The target is the DUF1579 domain-containing protein from Pseudomonadota.

Target sequence, numbered from its first residue: MKLLGFLEGRWSGTAPDGSIFYEAYDRPDAFTLRSRRYKDARFAEETDGSVVSLKNGQITSTWGKYVWRATGVSDGFASFEPVNAPSAFAWRRIDADTVEVTQKWTDEKGLVQSYALELRRVR

Starting nanobody sequence, numbered the same way: QVQLVESGGGLVQAGGSLRLSCAASGFTLSDFTTAWYRQAPGKEREWVAAISSGDGTIKYADSVKGRFTISRDNAKNTVYLQMNSLKPEDTAVYYCYVFRYFAYWGQGTQVTVSA

Structure prediction before any mutation:
Amino acid sequence: MKLLGFLEGRWSGTAPDGSIFYEAYDRPDAFTLRSRRYKDARFAEETDGSVVSLKNGQITSTWGKYVWRATGVSDGFASFEPVNAPSAFAWRRIDADTVEVTQKWTDEKGLVQSYALELRRVR
Amino acid sequence: QVQLVESGGGLVQAGGSLRLSCAASGFTLSDFTTAWYRQAPGKEREWVAAISSGDGTIKYADSVKGRFTISRDNAKNTVYLQMNSLKPEDTAVYYCYVFRYFAYWGQGTQVTVSA
């Protein structure tokens, strides 16, 4: 879980439709990285969140009923395959203030699709 | 497999009505905020209406307020856009869109409103 410390802090991102969203990550304990999404840049009103947990040697991410399993964790990188979620995702540190989020899925024609966005640190 | 399929577009006279459907498979649609966007020729996509995950809070763009109604049928995993009092300026390709921990656009459905 230390290797996910690069995610800690407050971030903004741009959705594919051009809208801005806000997320904050913290570590409530040594086995947990908690993500919370916020209404706006004041980070005062939480809307929902997800949890990355280390348990029994396994790292999982959970958002609502959707679960992912980690496929790789290294310095500045973490990748997850879906257990029952619609897509795989990964975090990659670009620099101290920028993280890339990549999402991948298989469409109805069997073709692999991907989408990437950047999280920008908010100070 | 993830799929969003828009349907219900077509040609209609000004003042007429159409109902668009956005059917999802591979995930539960009510877990996501679902929005309708439209894109007219030569213009950027513009937001039309949205229904939020969970409580189903609904919002509309000013240009369609009072004429369009968004709704969700969880049993059918489908979101609808009822479009009434259609105007020629509503002519566009209408897209269904979801975003949260993954982002996906449907292929779009053409709506053409003739004078």

Every verdict on binding here was read from predicted structures, and nothing was measured.

The first mutant carried one mutation, aspartate 31 to methionine. Asp31 sat in the binder's CDR1, where it hydrogen-bonded to the target's Tyr66 and packed against it. The mutant was a far poorer predicted binder, and the parent sequence stood. The model could not place Met31 with confidence. Methionine probably failed because it has no charge and cannot replace aspartate's hydrogen bond.

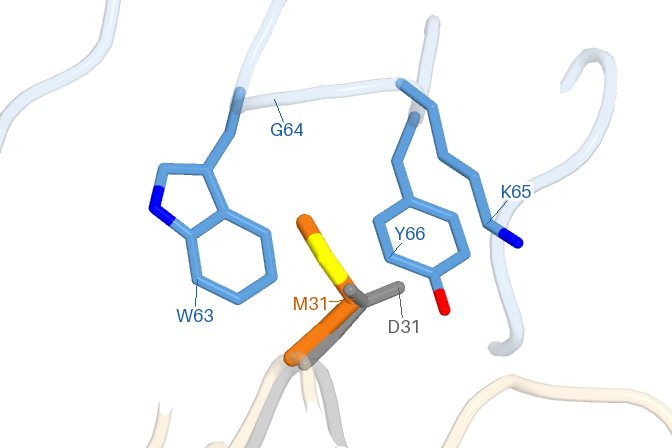
Aspartate 31 to methionine, laid onto the earlier pose near target Trp63, Gly64, Lys65 and Tyr66; old side chain gray, new one orange, target residues blue. The close-ups each come from a single predicted structure, whose polar contacts are dashed; the text follows the consensus of the predictions, so the two can differ.

The next mutant combined aspartate 31 to tyrosine with two CDR3 mutations, tyrosine 101 to leucine and alanine 103 to glycine. Tyr101 had packed on the target's Ser50 and Trp63, Ala103 on its Tyr115, and both had made backbone hydrogen bonds to its Gln103. By the model, this mutant was much less likely to bind, so the parent sequence was kept. None of the three new residues had a reliable position. Losing aspartate's charge may have hurt again, but the three effects cannot be separated.

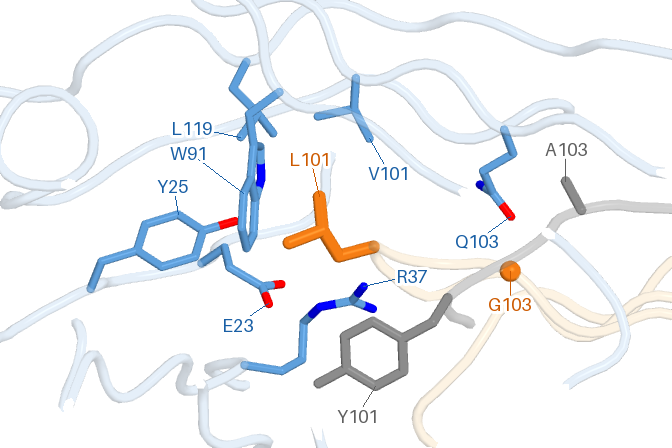
Tyrosine 101 to leucine and alanine 103 to glycine, with target residues including Arg37, Trp91 and Gln103.

Phenylalanine 27 to leucine, in CDR1, was then joined by phenylalanine 102 to leucine and alanine 103 to serine in CDR3. Both phenylalanines had packed on the target's Pro86, while Ala103 held its contacts with Gln103 and Tyr115. The result was a poorer predicted binder, and the parent sequence did not change. The new contacts could not be read with confidence. One possible reason is that two aromatic rings were taken from Pro86 at once.

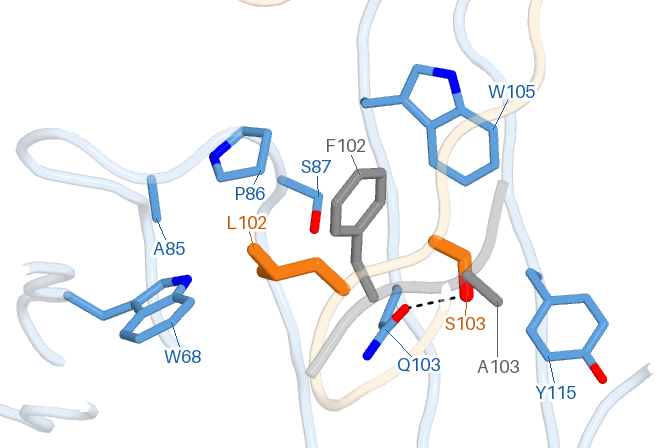
Phenylalanine 102 to leucine and alanine 103 to serine, with target residues including Pro86, Gln103 and Tyr115.

Another mutant had aspartate 31 to isoleucine, phenylalanine 32 to leucine and phenylalanine 102 to tryptophan. In CDR1, Phe32 had packed on the target's Trp63 and Tyr66, next to Asp31's contact with Tyr66; Phe102 lay on Pro86. This was a far poorer predicted binder, and the parent sequence remained. No trustworthy arrangement emerged. Isoleucine, like methionine, cannot form aspartate's hydrogen bond, which may account for part of the loss.

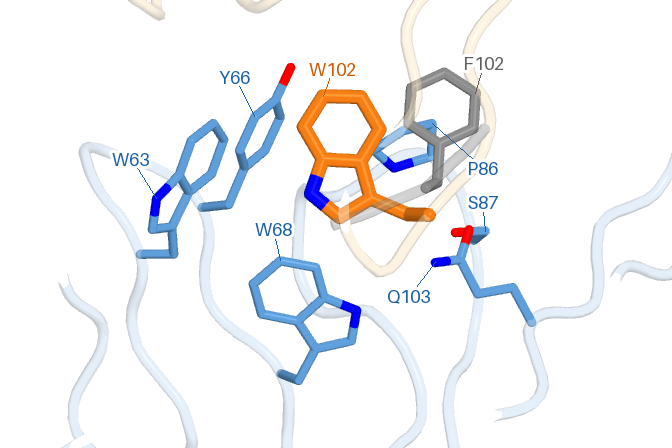
Phenylalanine 102 to tryptophan, with target residues including Trp63, Tyr66 and Pro86.

Aspartate 31 to isoleucine returned with glycine 54 to aspartate in CDR2 and phenylalanine 99 to tryptophan in CDR3. Gly54 had no steady target contact, whereas Phe99 packed among the target's Ala15, Pro16, Phe21 and Leu117. The mutant was much less likely to bind, by the model, and the parent sequence held. Its contacts were too uncertain to interpret. The loss of Asp31 is a plausible cause, but this mutant says little about the other two mutations.

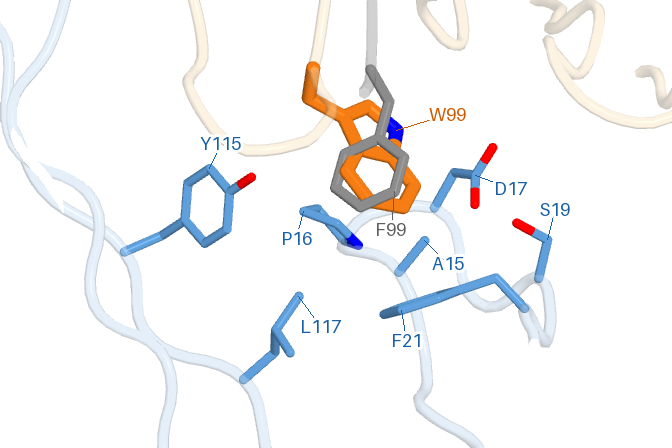
Phenylalanine 99 to tryptophan, with target residues including Ala15, Pro16, Phe21 and Leu117.

A related mutant kept aspartate 31 to isoleucine and phenylalanine 99 to tryptophan, but paired them with serine 52 to asparagine in CDR2. Ser52 had made no steady contact with the target. This too was a poorer predicted binder, though the drop was less severe, and the parent sequence stayed in place. Again the model gave no dependable pose. The missing aspartate remains the likeliest common cause.

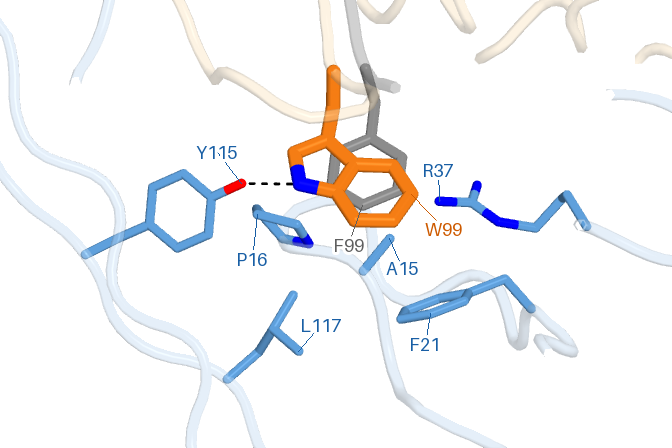
Phenylalanine 99 to tryptophan, seen with target residues including Phe21, Arg37 and Leu117.

Three neighbors in CDR3 changed together next: phenylalanine 99 to tryptophan, arginine 100 to glutamate and tyrosine 101 to tryptophan. Arg100 had formed a salt bridge with the target's Asp48, packed on Arg37 and Trp63, and made a backbone hydrogen bond to Arg37. The mutant was predicted to bind about as well as the parent sequence, which was retained. Trp99 kept all four of Phe99's contacts. Glu100 lost the salt bridge and lay near Asp48, a like charge, while Trp101 spread over Ser35, Arg37, Asp48, Gly49, Ser50 and Trp63 and hydrogen-bonded to Ser50. The larger aromatic surface may have offset the poorer charge pairing.

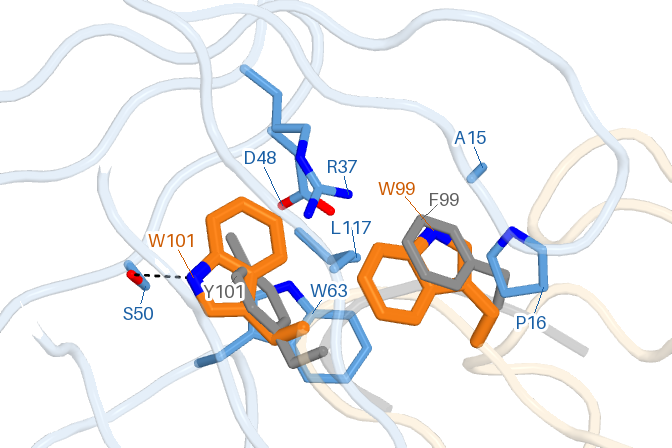
Phenylalanine 99 to tryptophan and tyrosine 101 to tryptophan, with target residues including Pro16, Asp48, Ser50 and Trp63.

Phenylalanine 32 to methionine was then tested with tyrosine 97 to phenylalanine and arginine 100 to glutamate. Tyr97, at the start of CDR3, had packed on the target's Pro16; Phe32 and Arg100 had the contacts already described. The combination made a poorer predicted binder, and the parent sequence was unchanged. The new side chains had no settled positions. Glutamate's negative charge facing Asp48 is a reasonable suspect, though not an isolated one.

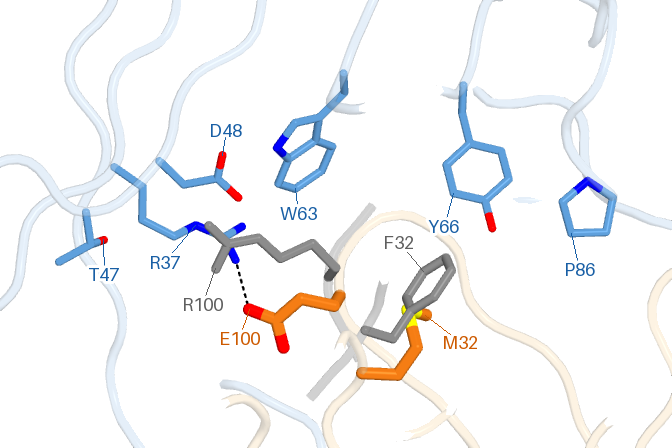
Phenylalanine 32 to methionine and arginine 100 to glutamate, with target residues including Asp48, Trp63 and Tyr66.

Next came threonine 28 to leucine and phenylalanine 32 to aspartate in CDR1, with phenylalanine 99 to tyrosine in CDR3. Thr28 had hydrogen-bonded to the target's Lys65 and, through its backbone, to Tyr66. This mutant was far less likely to bind, by the model, and the parent sequence went forward. No firm contacts could be assigned. A charged aspartate probably suits the aromatic surface of Trp63 and Tyr66 poorly, but the other mutations may have contributed.

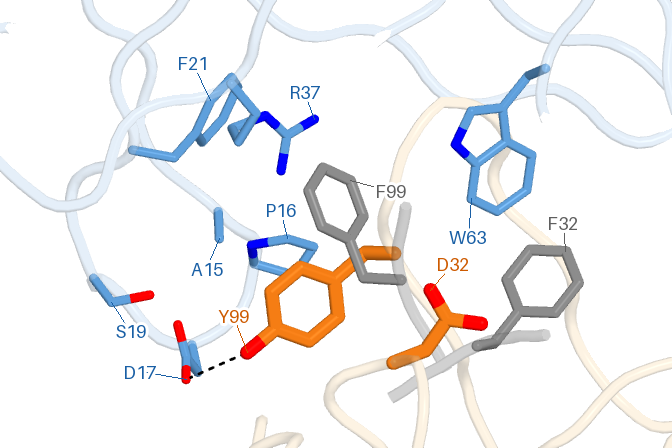
Phenylalanine 32 to aspartate and phenylalanine 99 to tyrosine, with target residues including Ala15, Phe21 and Trp63.

The following mutant joined phenylalanine 27 to leucine, phenylalanine 99 to tryptophan and tyrosine 104 to arginine. Tyr104, at the end of CDR3, had packed on the target's Trp105. The mutant was a far better predicted binder, and all three mutations entered the parent sequence. Leu27 made only slight contact with Tyr66, and Trp99 kept Phe99's neighbors. Arg104 still packed on Trp105 and added a side-chain hydrogen bond to Pro86's backbone. Elsewhere, the binder's Asp31 gained a salt bridge with Lys65. The added polar contacts probably helped, but credit belongs to the set.

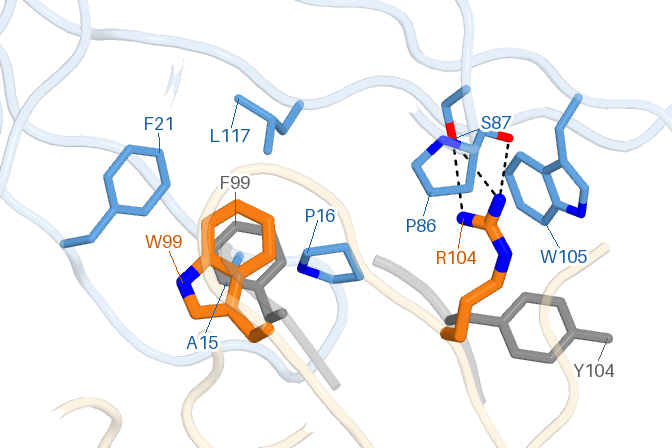
Phenylalanine 99 to tryptophan and tyrosine 104 to arginine, with target residues including Phe21, Pro86, Trp105 and Leu117.

From this new parent sequence, tyrosine 97 to lysine, tryptophan 99 to isoleucine and arginine 100 to tyrosine were tried together. Tyr97 now hydrogen-bonded to the backbone of the target's Asp17, Trp99 filled its nonpolar site, and Arg100 contacted Arg37, Thr47, Asp48 and Trp63. The mutant was a far poorer predicted binder and was set aside. Its pose was unreliable. Tyrosine cannot replace arginine's charge opposite Asp48, and isoleucine lacks tryptophan's aromatic surface; either could have mattered.

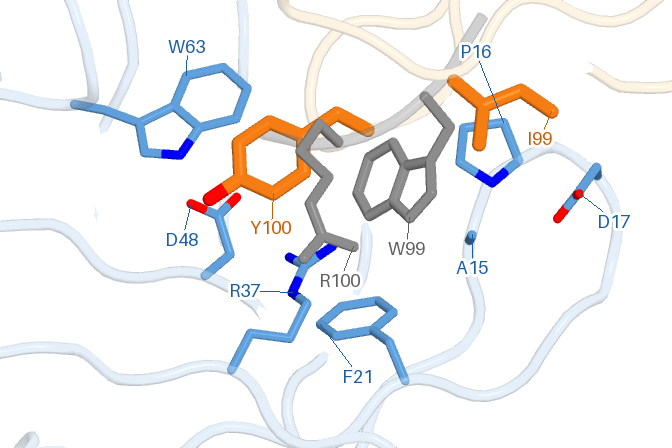
Tryptophan 99 to isoleucine and arginine 100 to tyrosine, with target residues including Pro16, Phe21, Asp48 and Trp63.

Attention then moved to three positions without steady target contacts: threonine 34 to asparagine in CDR1, and serine 53 to alanine and glycine 54 to aspartate in CDR2. Together they gave a better predicted binder, and all three joined the parent sequence. Asn34 and Ala53 still had no steady contact. Asp54 packed on the target's Thr47, and Arg100 gained a side-chain hydrogen bond to Thr47's backbone. These contacts may have helped, but they do not show which mutation mattered.

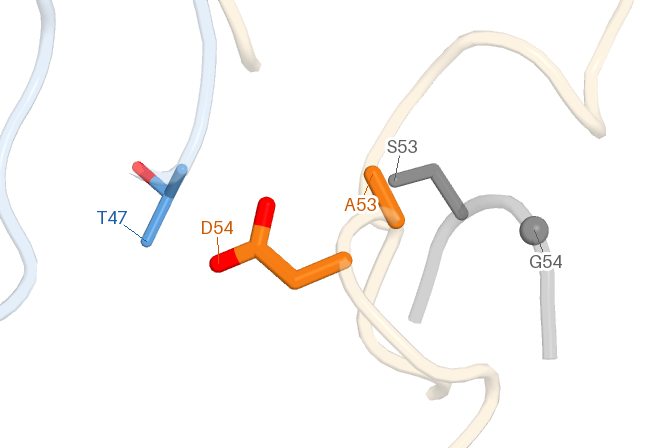
Serine 53 to alanine and glycine 54 to aspartate near target Thr47, with the old binder laid onto the new pose.

Arginine 100 to lysine was tested alone. Arg100 paired with the target's Asp48, packed on Asp48 and Trp63, and hydrogen-bonded to the backbone of Thr47. Predicted binding was essentially level, so arginine stayed in the parent sequence. Lys100 lost the Thr47 hydrogen bond but kept the salt bridge, the packing and the backbone hydrogen bond to Arg37. The preserved positive charge probably explains why so little changed.

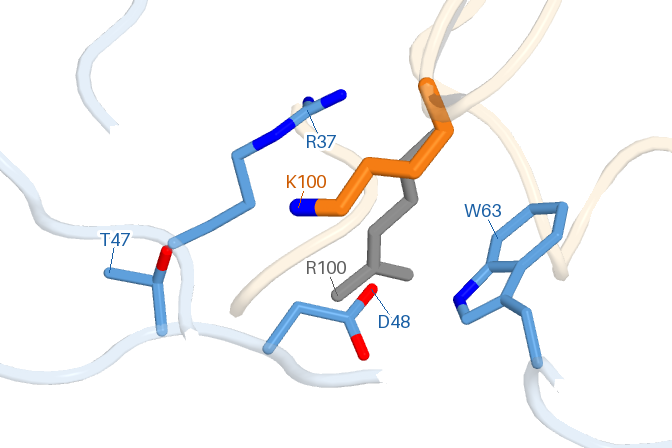
Arginine 100 to lysine, with target Arg37, Thr47, Asp48 and Trp63.

Another mutant combined leucine 27 to tryptophan, aspartate 31 to threonine and tyrosine 97 to phenylalanine. Leu27 had barely met Tyr66, Asp31 held its salt bridge with Lys65, and Tyr97 hydrogen-bonded to Asp17. The model judged this mutant much less likely to bind, and the parent sequence stood. The whole pose shifted: Trp27 packed on Pro86, Thr31 only grazed Trp63, and Phe97 moved onto Pro16 and Tyr115. Losing the charge at position 31 and the hydroxyl at 97 may have loosened the original arrangement.

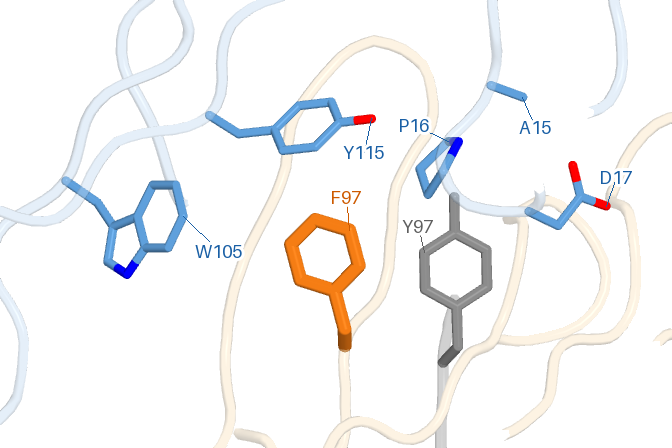
Tyrosine 97 to phenylalanine, with target residues including Pro16, Asp17 and Tyr115.

Three CDR3 mutations followed: tyrosine 97 to valine, arginine 100 to glutamate and tyrosine 101 to serine. Tyr101 had by then packed on the target's Arg37, Asp48, Ser50 and Trp63, between the Asp17 and Asp48 contacts of its neighbors. The mutant was a far poorer predicted binder, and the parent sequence was kept. None of the replacements could be placed securely. The likely cost was two lost aromatic rings plus a reversed charge near Asp48.

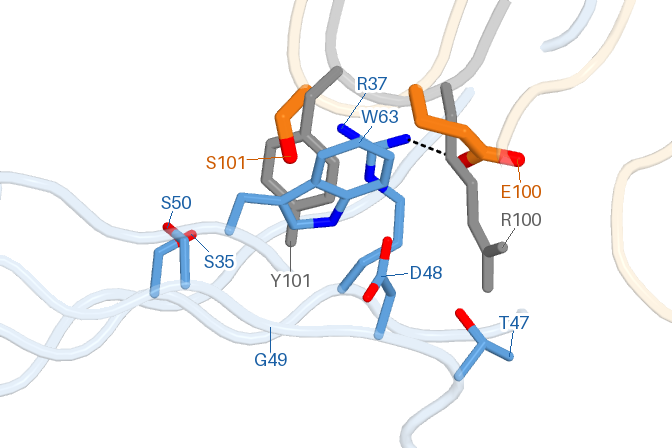
Arginine 100 to glutamate and tyrosine 101 to serine, with target residues including Arg37, Asp48, Ser50 and Trp63.

Phenylalanine 32 to methionine was now made alone. Phe32 still packed on the target's Trp63 and Tyr66. The mutant was a better predicted binder, and methionine joined the parent sequence. Met32 itself had no steady contact, but Tyr101 and Phe102 now packed on Tyr66, and Trp99 on Arg37. Arg100 lost its Thr47 hydrogen bond and its packing on Trp63, and Tyr97 its hydrogen bond to Asp17. Removing the ring may have made room on Tyr66 for the CDR3 aromatics, though the mixed gains and losses do not fully explain the result.

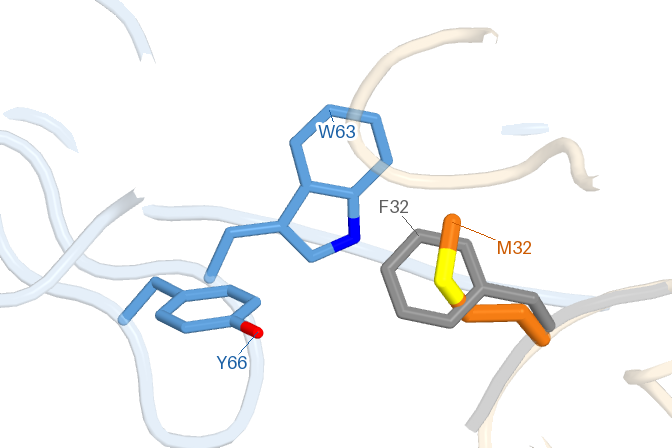
Phenylalanine 32 to methionine, with target Trp63 and Tyr66.

That last mutant was the best design overall, and a far better predicted binder than the starting nanobody. It carried leucine 27, methionine 32, asparagine 34, alanine 53, aspartate 54, tryptophan 99 and arginine 104.

Best design sequence: QVQLVESGGGLVQAGGSLRLSCAASGLTLSDMTNAWYRQAPGKEREWVAAISADDGTIKYADSVKGRFTISRDNAKNTVYLQMNSLKPEDTAVYYCYVWRYFARWGQGTQVTVSA

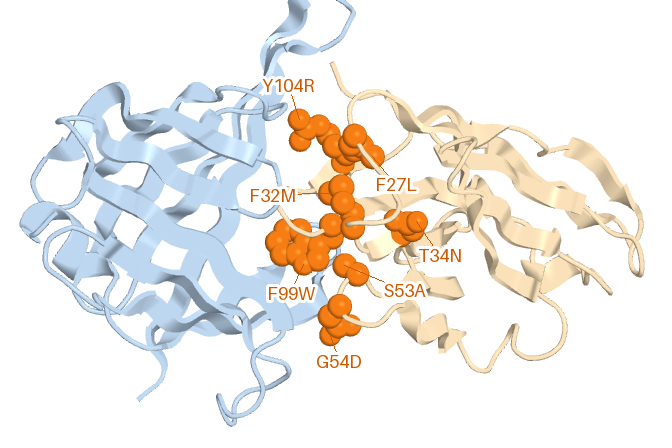
The whole complex, target pale blue and binder pale orange, with the side chains that differ from the start shown as orange spheres.

The predictions favor a binder that leads with CDR3. Position 99 wants a large aromatic side chain against the target's Ala15, Pro16, Phe21 and Leu117; tryptophan was in every improved design, though never tested alone. Position 100 wants a positive charge facing Asp48. Lysine served about as well as arginine, while glutamate held level only alongside two added tryptophans. Aromatic residues are the safer choice at 101 and 102, near Trp63, Tyr66 and Pro86, and arginine at 104 looks useful for reaching Pro86's backbone while packing on Trp105. Tyrosine at 97 is worth keeping beside Asp17, although its replacements were always tested in company.

In CDR1, aspartate 31 is best left alone: every replacement accompanied a loss, and methionine did so by itself. Its charge suits nearby Lys65, even though that salt bridge is not steady in every model. Position 32 need not be aromatic, since methionine helped once the rest of the interface was in place. Aspartate at 54 may help near Thr47, but its share of that gain is unknown. The changes to avoid are a negative charge opposite Asp48, the loss of aspartate 31, and several CDR3 aromatics removed at once.